Review of a minibinder series against a Bradyrhizobium DUF1488 domain-containing protein

The starting design was a helical minibinder of 84 residues: SAELLRSDTMFELIVIFLAESLPKVMRVNAALARELIAIAAQTERAEAAGDERALRRLLEEFLRKFEELKRQYDEYIRRERRRQ

Its target was a DUF1488 domain-containing protein from Bradyrhizobium, possibly a single domain of it: MPLRHDPSGEMTVVDLHSGILFAMFDGHKRVICKVDWDALIDRATVDGTDEMDIRATYNRHREAIQAIASQNYDAGQTRPIVTTYQLTPLP

Backbone model:
């Protein structure tokens, strides 16, 4: 089942040096997701933006991060993790 | 309300973080970690009792104390990375 974004507010996250935690929904069930620190750092490097502002990087790529989290959930991850290889795939 | 829903979502995210990272957060600041766990239990009881005023107060206190733990945790992780 594809996850839905958190209706409480798209800016409701916990940003840590381990990555950003965010919520999505499978119906009424809250699903806790994470995007890795390295995924955000590597994405910011490619974007040419401030690597330390991971919140800004998350916000710029929120749709893609959430789509990947939904795909990982559909593939069986109970707590989906978005990795650098998924967010910034190399050729 | 939107603010209460956001606070509840933040609460759930932080509780998951604490549970998954408990050994590290205990090494960082055991007293503060225990305080957060105790407040989380009180928050859950206030929610079950429908005590909205207590719930708002407890969520505010929980989030404030988490910001202090977060600051210390992030410094700990930065130090670990420098050693590697």
């Amino acid at each position: 089942m594809p996850l839905r974004h958190d209706p409480s507010g798209e800016m409701t996250v916990v940003d840590l040096h381990s990555g950003i935690l965010f919520a999505m929904f499978d119906g009424h069930k809250r699903v806790i997701c994470k995007v890795d620190w390295d995924a955000l750092i590597d994405r910011a490097t490619v974007d040419g933006t401030d690597e330390m502002d991971i919140r800004a990087t998350y916000n710029r790529h929120r749709e893609a991060i959430q789509a990947i989290a939904s795909q990982n959930y559909d593939a069986g991850q109970t707590r989906p993790i978005v990795t650098t290889y998924q967010l910034t795939p190399l050729p | 309300s939107a603010e209460l829903l956001r606070s509840d979502t933040m609460f759930e995210l932080i509780v998951i973080f604490l549970a998954e990272s408990l050994p590290k957060v205990m090494r960082v600041n055991a007293a503060l970690a225990r305080e957060l766990i105790a407040i989380a239990a009180q928050t859950e009881r206030a929610e079950a009792a429908g005590d909205e005023r207590a719930l708002r107060r407890l969520l505010e206190e929980f989030l404030r104390k988490f910001e202090e733990l977060k600051r210390q945790y992030d410094e700990y992780i930065r130090r670990e990375r420098r050693r590697q």

All structures and effects on binding described here were computed, and none was measured in a laboratory.

The binder laid helix 1 across the target's strands and neighbouring loops. Binder L13 rested against target L21, F22 and I32, binder I16 against target I32, and binder F17 against target L16. Binder D8 and E12 formed salt bridges with target R30, and binder T9 hydrogen bonded to it. Binder R6 met target S8, binder T9 and M10 met target T12, and binder E20 paired with target R79. From helix 3, binder K70 lay against target D15, while binder R81 reached target W37 and the backbone of target H17. Each trial edited the best design so far, called the parent.

Trial 1. The T9→L/R81→K variant probably bound less strongly, according to the prediction, and was dropped. Leucine lacked the hydroxyl that binder T9 had offered target R30. Lysine kept the charge of binder R81 but not its flat guanidinium group, which may have suited target W37 and the target H17 backbone. The variant could not be placed reliably, and neither edit could be blamed alone.

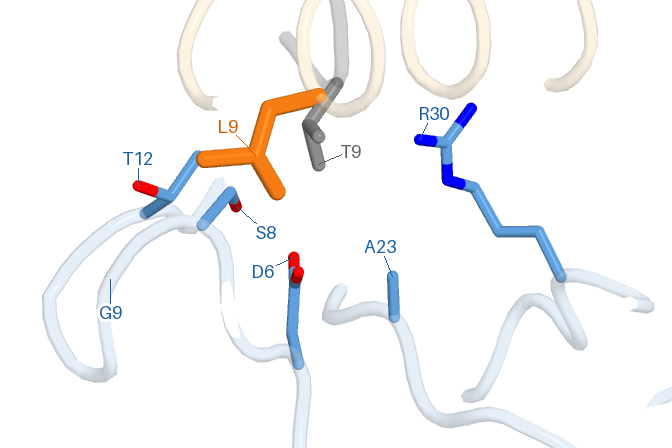
T9→L laid onto the parent's pose, with the old side chain gray, the new one orange and target residues, including T12 and R30, blue. Dashes in these pictures mark polar contacts in a single prediction; only those that persist from model to model count as bonds in the text.

Trial 2. I16→Q/D74→H was predicted to weaken binding greatly, and the parent stayed. Binder I16 had leaned on target I32, whereas binder D74, in helix 3, had no consistent partner. A polar amide may have suited the hydrophobic strand surface poorly, but no dependable pose emerged, and the histidine could also have contributed.

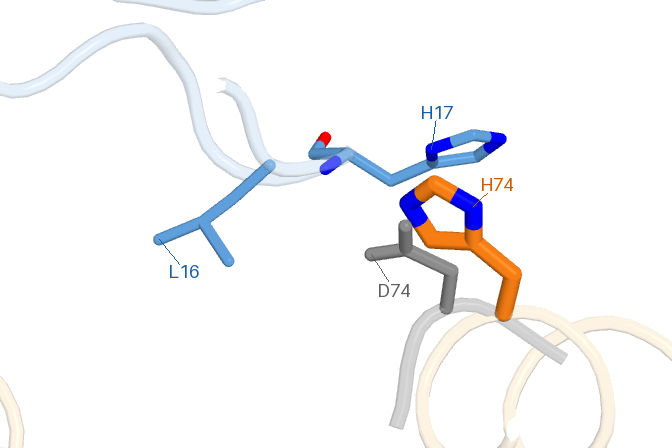
D74→H laid onto the parent's pose, near target L16 and H17.

Trial 3. For L5→E, the computed outcome for engagement of the target was a large improvement, and the variant became the parent. Both side chains, early in helix 1, only grazed target R30, so direct contact did not explain the gain. The pose shifted, however, bringing binder T9, M10 and L13 against target M11. An added negative charge near the arginine may have favored this seating.

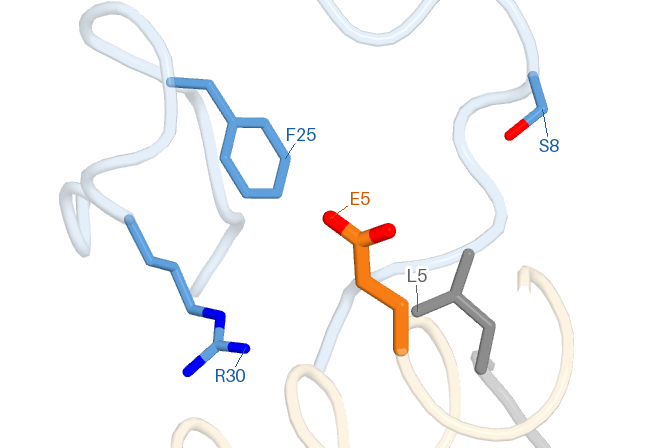
L5→E with target S8, F25 and R30.

Trial 4. Per the model, E12→Q probably left recognition of the target intact, and it was not kept. Binder E12 had formed a salt bridge with target R30 and touched target I32, while glutamine simply lay against the arginine. That charge pair appeared dispensable, perhaps because binder D8 also paired with target R30.

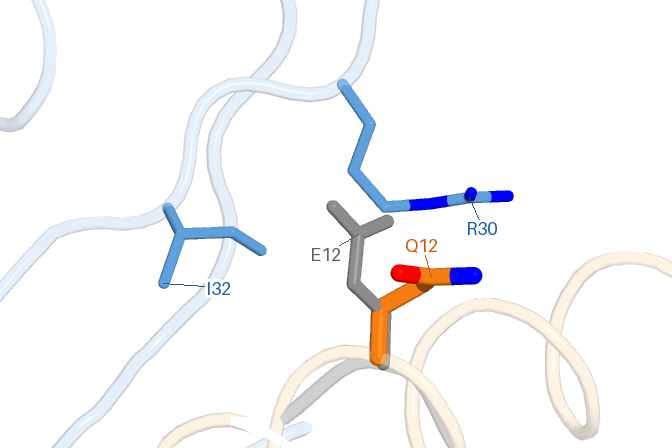
E12→Q with target R30 and I32.

Trial 5. With I14→M, affinity for the target was expected to stay put, and the parent was retained. Isoleucine and methionine alike made only glancing contact from helix 1 with target V13. The position seemed too peripheral for an exchange of hydrophobic side chains to matter.

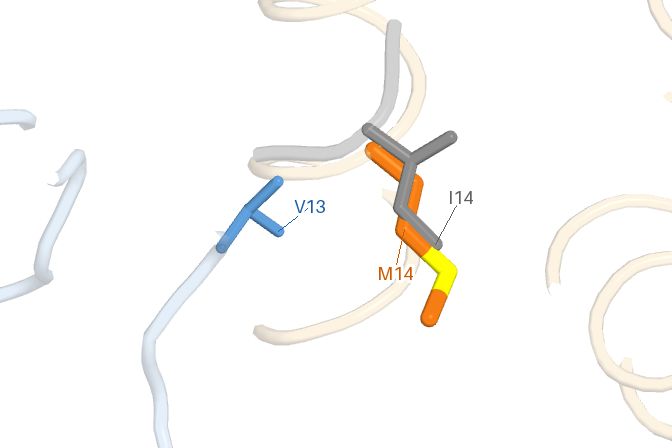
I14→M beside target V13.

Trial 6. The I77→E variant was predicted to bind far less strongly and was set aside. Binder I77, in helix 3, had covered target loop residues L16 and H17. Glutamate still touched the leucine and hydrogen bonded to the histidine, but binder E20, K24 and Y73 lost contacts with target K34, H17 and D15, respectively. The new bond probably did not repay the cost of putting a charge against a hydrophobic side chain.

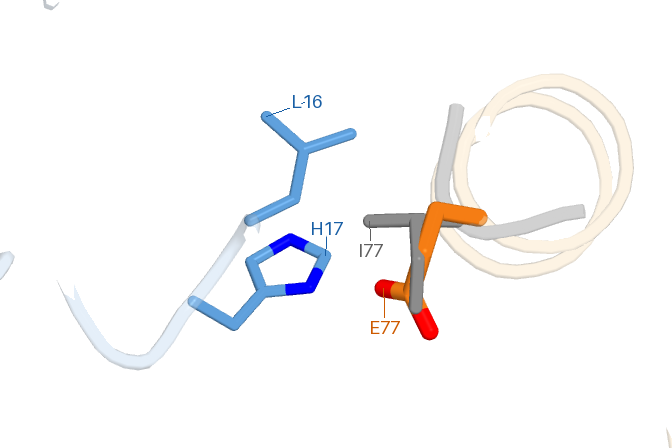
I77→E with target L16 and H17.

Trial 7. D8→N/I77→W sharply weakened modelled binding, so neither edit was kept. Asparagine gave up the salt bridge to target R30, and tryptophan, despite its size, only brushed target L16 and H17. Binder Y73 and R78 also lost their packing on that part of the target, although binder E5 and K24 gained polar contacts. The bulky ring may have held helix 3 away, but its effect was not isolated.

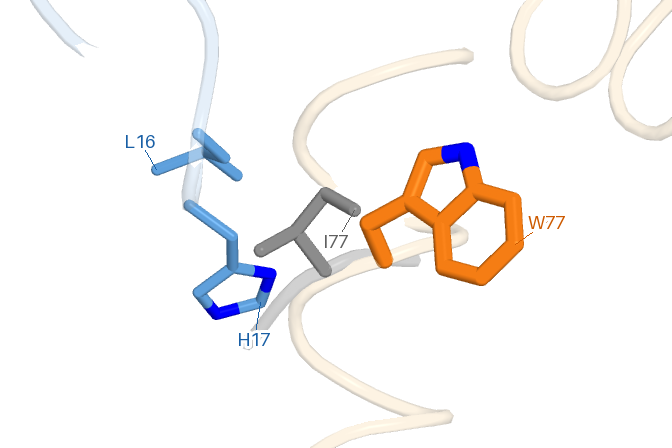
I77→W with target L16 and H17.

Trial 8. The predicted outcome of L13→V for engagement of the target was a large loss, and the parent stood. Binder L13 had sat at the centre of the helix 1 face, among target M11, T12, L21, F22 and I32. The variant had no trustworthy pose. Valine, shorter and branched nearer the backbone, probably could not fill this largely hydrophobic site.

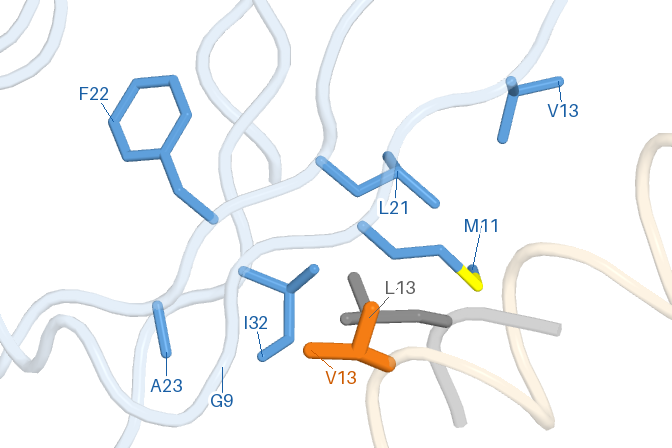
L13→V among target residues including M11, L21, F22 and I32.

Trial 9. Per the model, I16→V probably enhanced recognition of the target, and it was carried forward. Valine kept the same partners as isoleucine, target L21, I32 and R79. Elsewhere, binder E5 gained a backbone hydrogen bond with target R30, binder D8 settled against that arginine, and binder L13 reached target A23, while binder E12 left target I32. The smaller side chain may have let helix 1 sit more snugly.

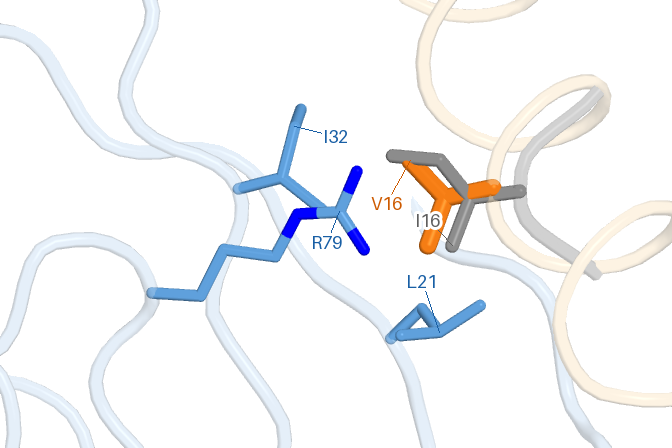
I16→V with target L21, I32 and R79.

Trial 10. With S21→F, affinity was expected to fall steeply, and the edit was dropped. Binder S21, in helix 1, had hydrogen bonded to target D15. Phenylalanine removed the hydroxyl and probably crowded the acidic side chain, though the variant's placement was too uncertain to show this.

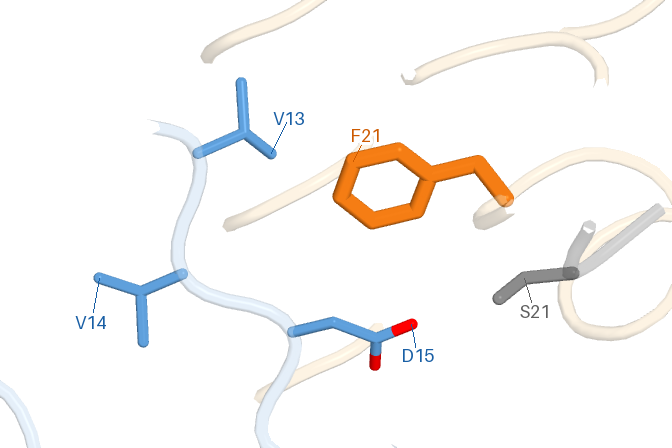
S21→F laid onto the parent's pose, near target V13, V14 and D15.

Trial 11. The D8→I/K24→I variant was predicted to bind more strongly and became the parent. Binder I8 stayed against target R30 without the former salt bridge, and binder I24 lay on target H17 as the lysine had. Binder R6 gained contact with target S8, while binder T9 and L13 lost packing on target R30 and A23, respectively. Nonpolar contact may have served better than charge at these ends of the helix 1 face, but the credit could not be divided.

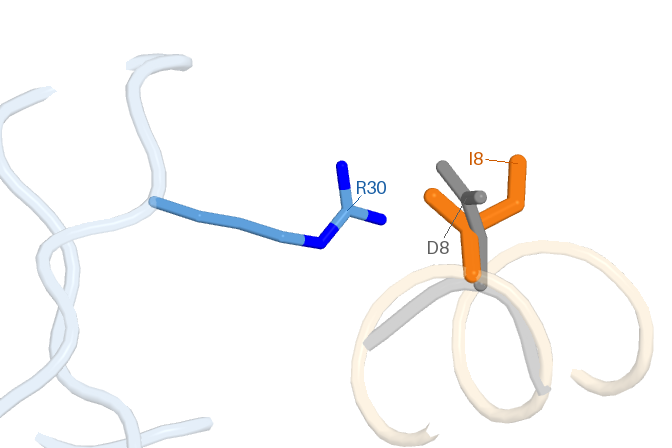
D8→I beside target R30.

Trial 12. S21→K/I77→Y weakened predicted binding and was not adopted. Lysine exchanged the hydrogen bond to target D15 for one to target S18 and touched target L16. Tyrosine kept contact with target H17 but lost target L16. Binder R6, T9 and M10 left target M11, and binder M10 and L13 met target V14. Either larger side chain could have disturbed the fit.

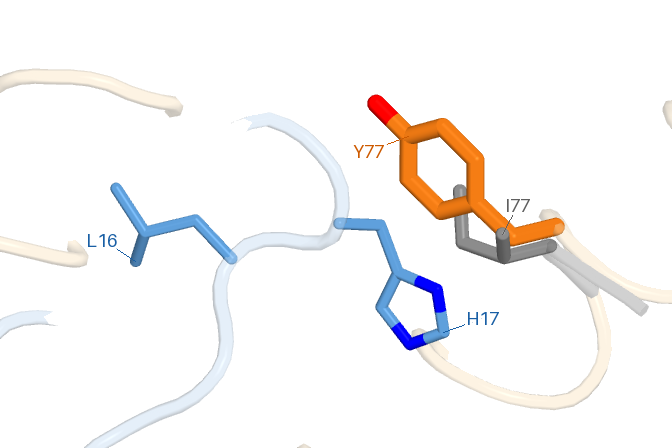
I77→Y with target L16 and H17.

Trial 13. For T9→W, the modelled outcome for engagement was a large loss, leaving the parent in place. Binder T9 had touched target M11 and hydrogen bonded to target R30, whereas tryptophan spread over target D6, F25 and R30. Binder E5 lost its salt bridge with target R30, and binder R6 came away from target S8 and M11. The ring apparently made its own contacts at its neighbours' expense.

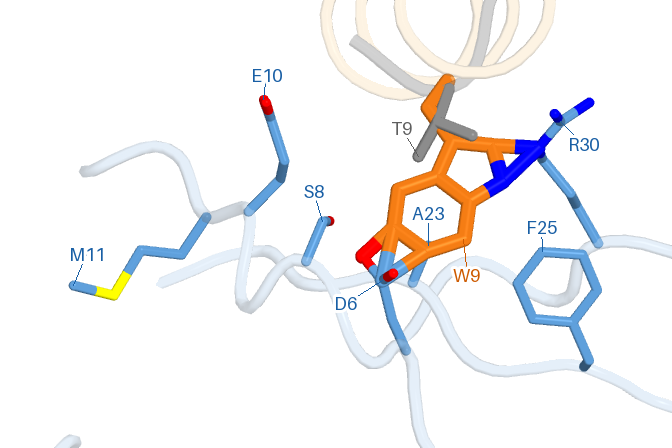
T9→W among target residues including D6, M11, F25 and R30.

Trial 14. Per the model, E12→D probably left recognition about the same, and the parent was kept. Aspartate still lay against target R30 and formed the salt bridge, but no longer reached target I32. Together with the glutamine result, this suggested that binder position 12 tolerated modest changes in length or charge.

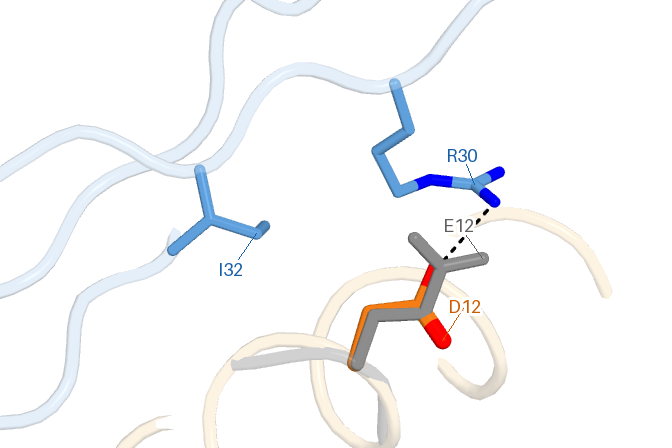
E12→D with target R30 and I32.

Trial 15. With I77→V, predicted affinity held roughly steady, and the edit was not taken up. Valine retained isoleucine's contacts with target L16 and H17. A compact, branched hydrophobic side chain seemed sufficient for this loop, with or without the extra carbon.

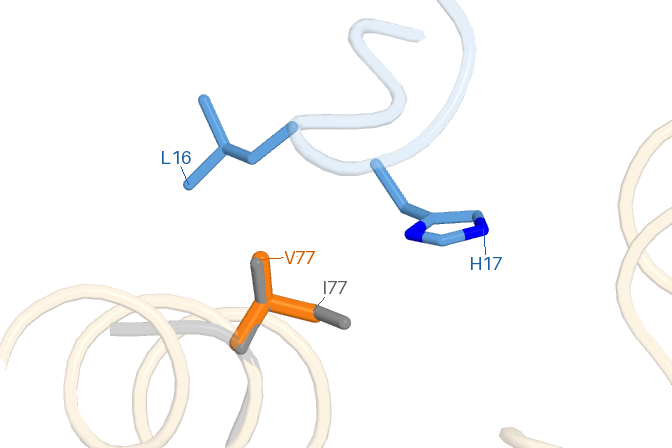
I77→V with target L16 and H17.

Trial 16. The D74→N variant was computed to bind far less strongly and was discarded. Binder D74 had rested on target L16, whereas asparagine lay against target H17 and hydrogen bonded to its backbone. The pose shifted, with binder T9 and M10 meeting target T12, binder R6 leaving target M11, and binder E5 and I8 losing contacts with target R30. A small change in helix 3 thus seemed to unseat the start of helix 1, although the contacts did not show why the charge mattered.

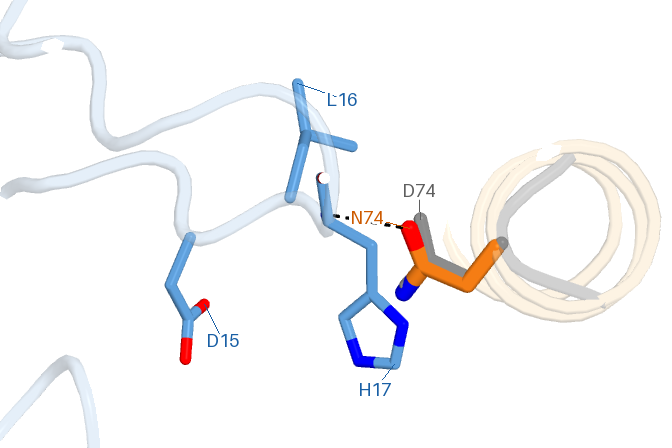
D74→N with target D15, L16 and H17, the parent laid onto the variant's pose.

Trial 17. F17→R was predicted to weaken binding greatly and was not kept. Binder F17 had lain over target strand residues V13 and D15, while arginine touched target V13 and L21. Binder L13 gained contact with target V13, but binder I24, K70 and Y73 lost contacts with target H17, V14 and D15, respectively. A flexible, charged side chain was probably a poor substitute for the ring, and it formed no salt bridge with target D15.

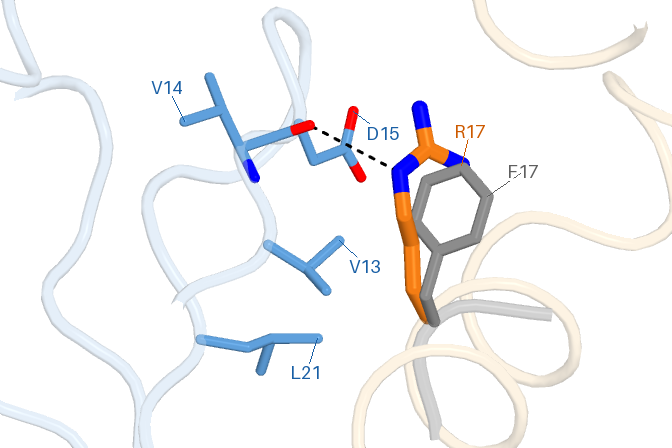
F17→R with target V13, V14, D15 and L21.

The best design came from trial 11, carried L5→E/D8→I/I16→V/K24→I, and was predicted to bind far better than the start, with a confidently modelled interface: SAELERSITMFELIVVFLAESLPIVMRVNAALARELIAIAAQTERAEAAGDERALRRLLEEFLRKFEELKRQYDEYIRRERRRQ

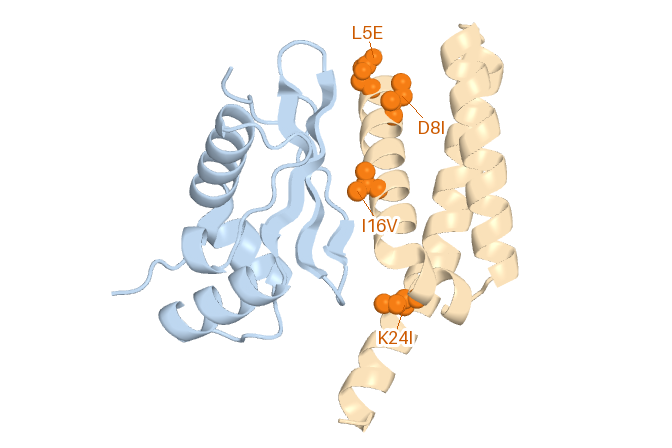
The whole final complex, with the target pale blue, the binder pale orange and the side chains that differ from the start as orange spheres.

The predictions favored a closely fitted hydrophobic centre on helix 1. That meant leucine at binder position 13 for the site around target M11, L21, F22 and I32, valine over isoleucine at binder 16, and phenylalanine at binder 17 against target V13. Around target R30 they favored glutamate at binder 5, which formed a salt bridge in the final design, and the small, hydrogen bonding threonine at binder 9. Binder 12 accepted glutamate, aspartate or glutamine, and isoleucines at binder 8 and 24 were favored as a pair.

Along target D15, L16 and H17, the predictions favored serine at binder 21, aspartate at binder 74, and isoleucine or valine at binder 77. Binder E20, K70, Y73, R78 and R81 also contacted the target but were never varied alone. On the binder, the predictions argued against shortening L13, placing a large ring at 9 or 21, introducing arginine at 17 or glutamate at 77, and neutralizing D74. Aromatic residues at binder 77 also fared poorly, though only alongside other edits. New local contacts were a poor guide to predicted binding when established ones were lost elsewhere.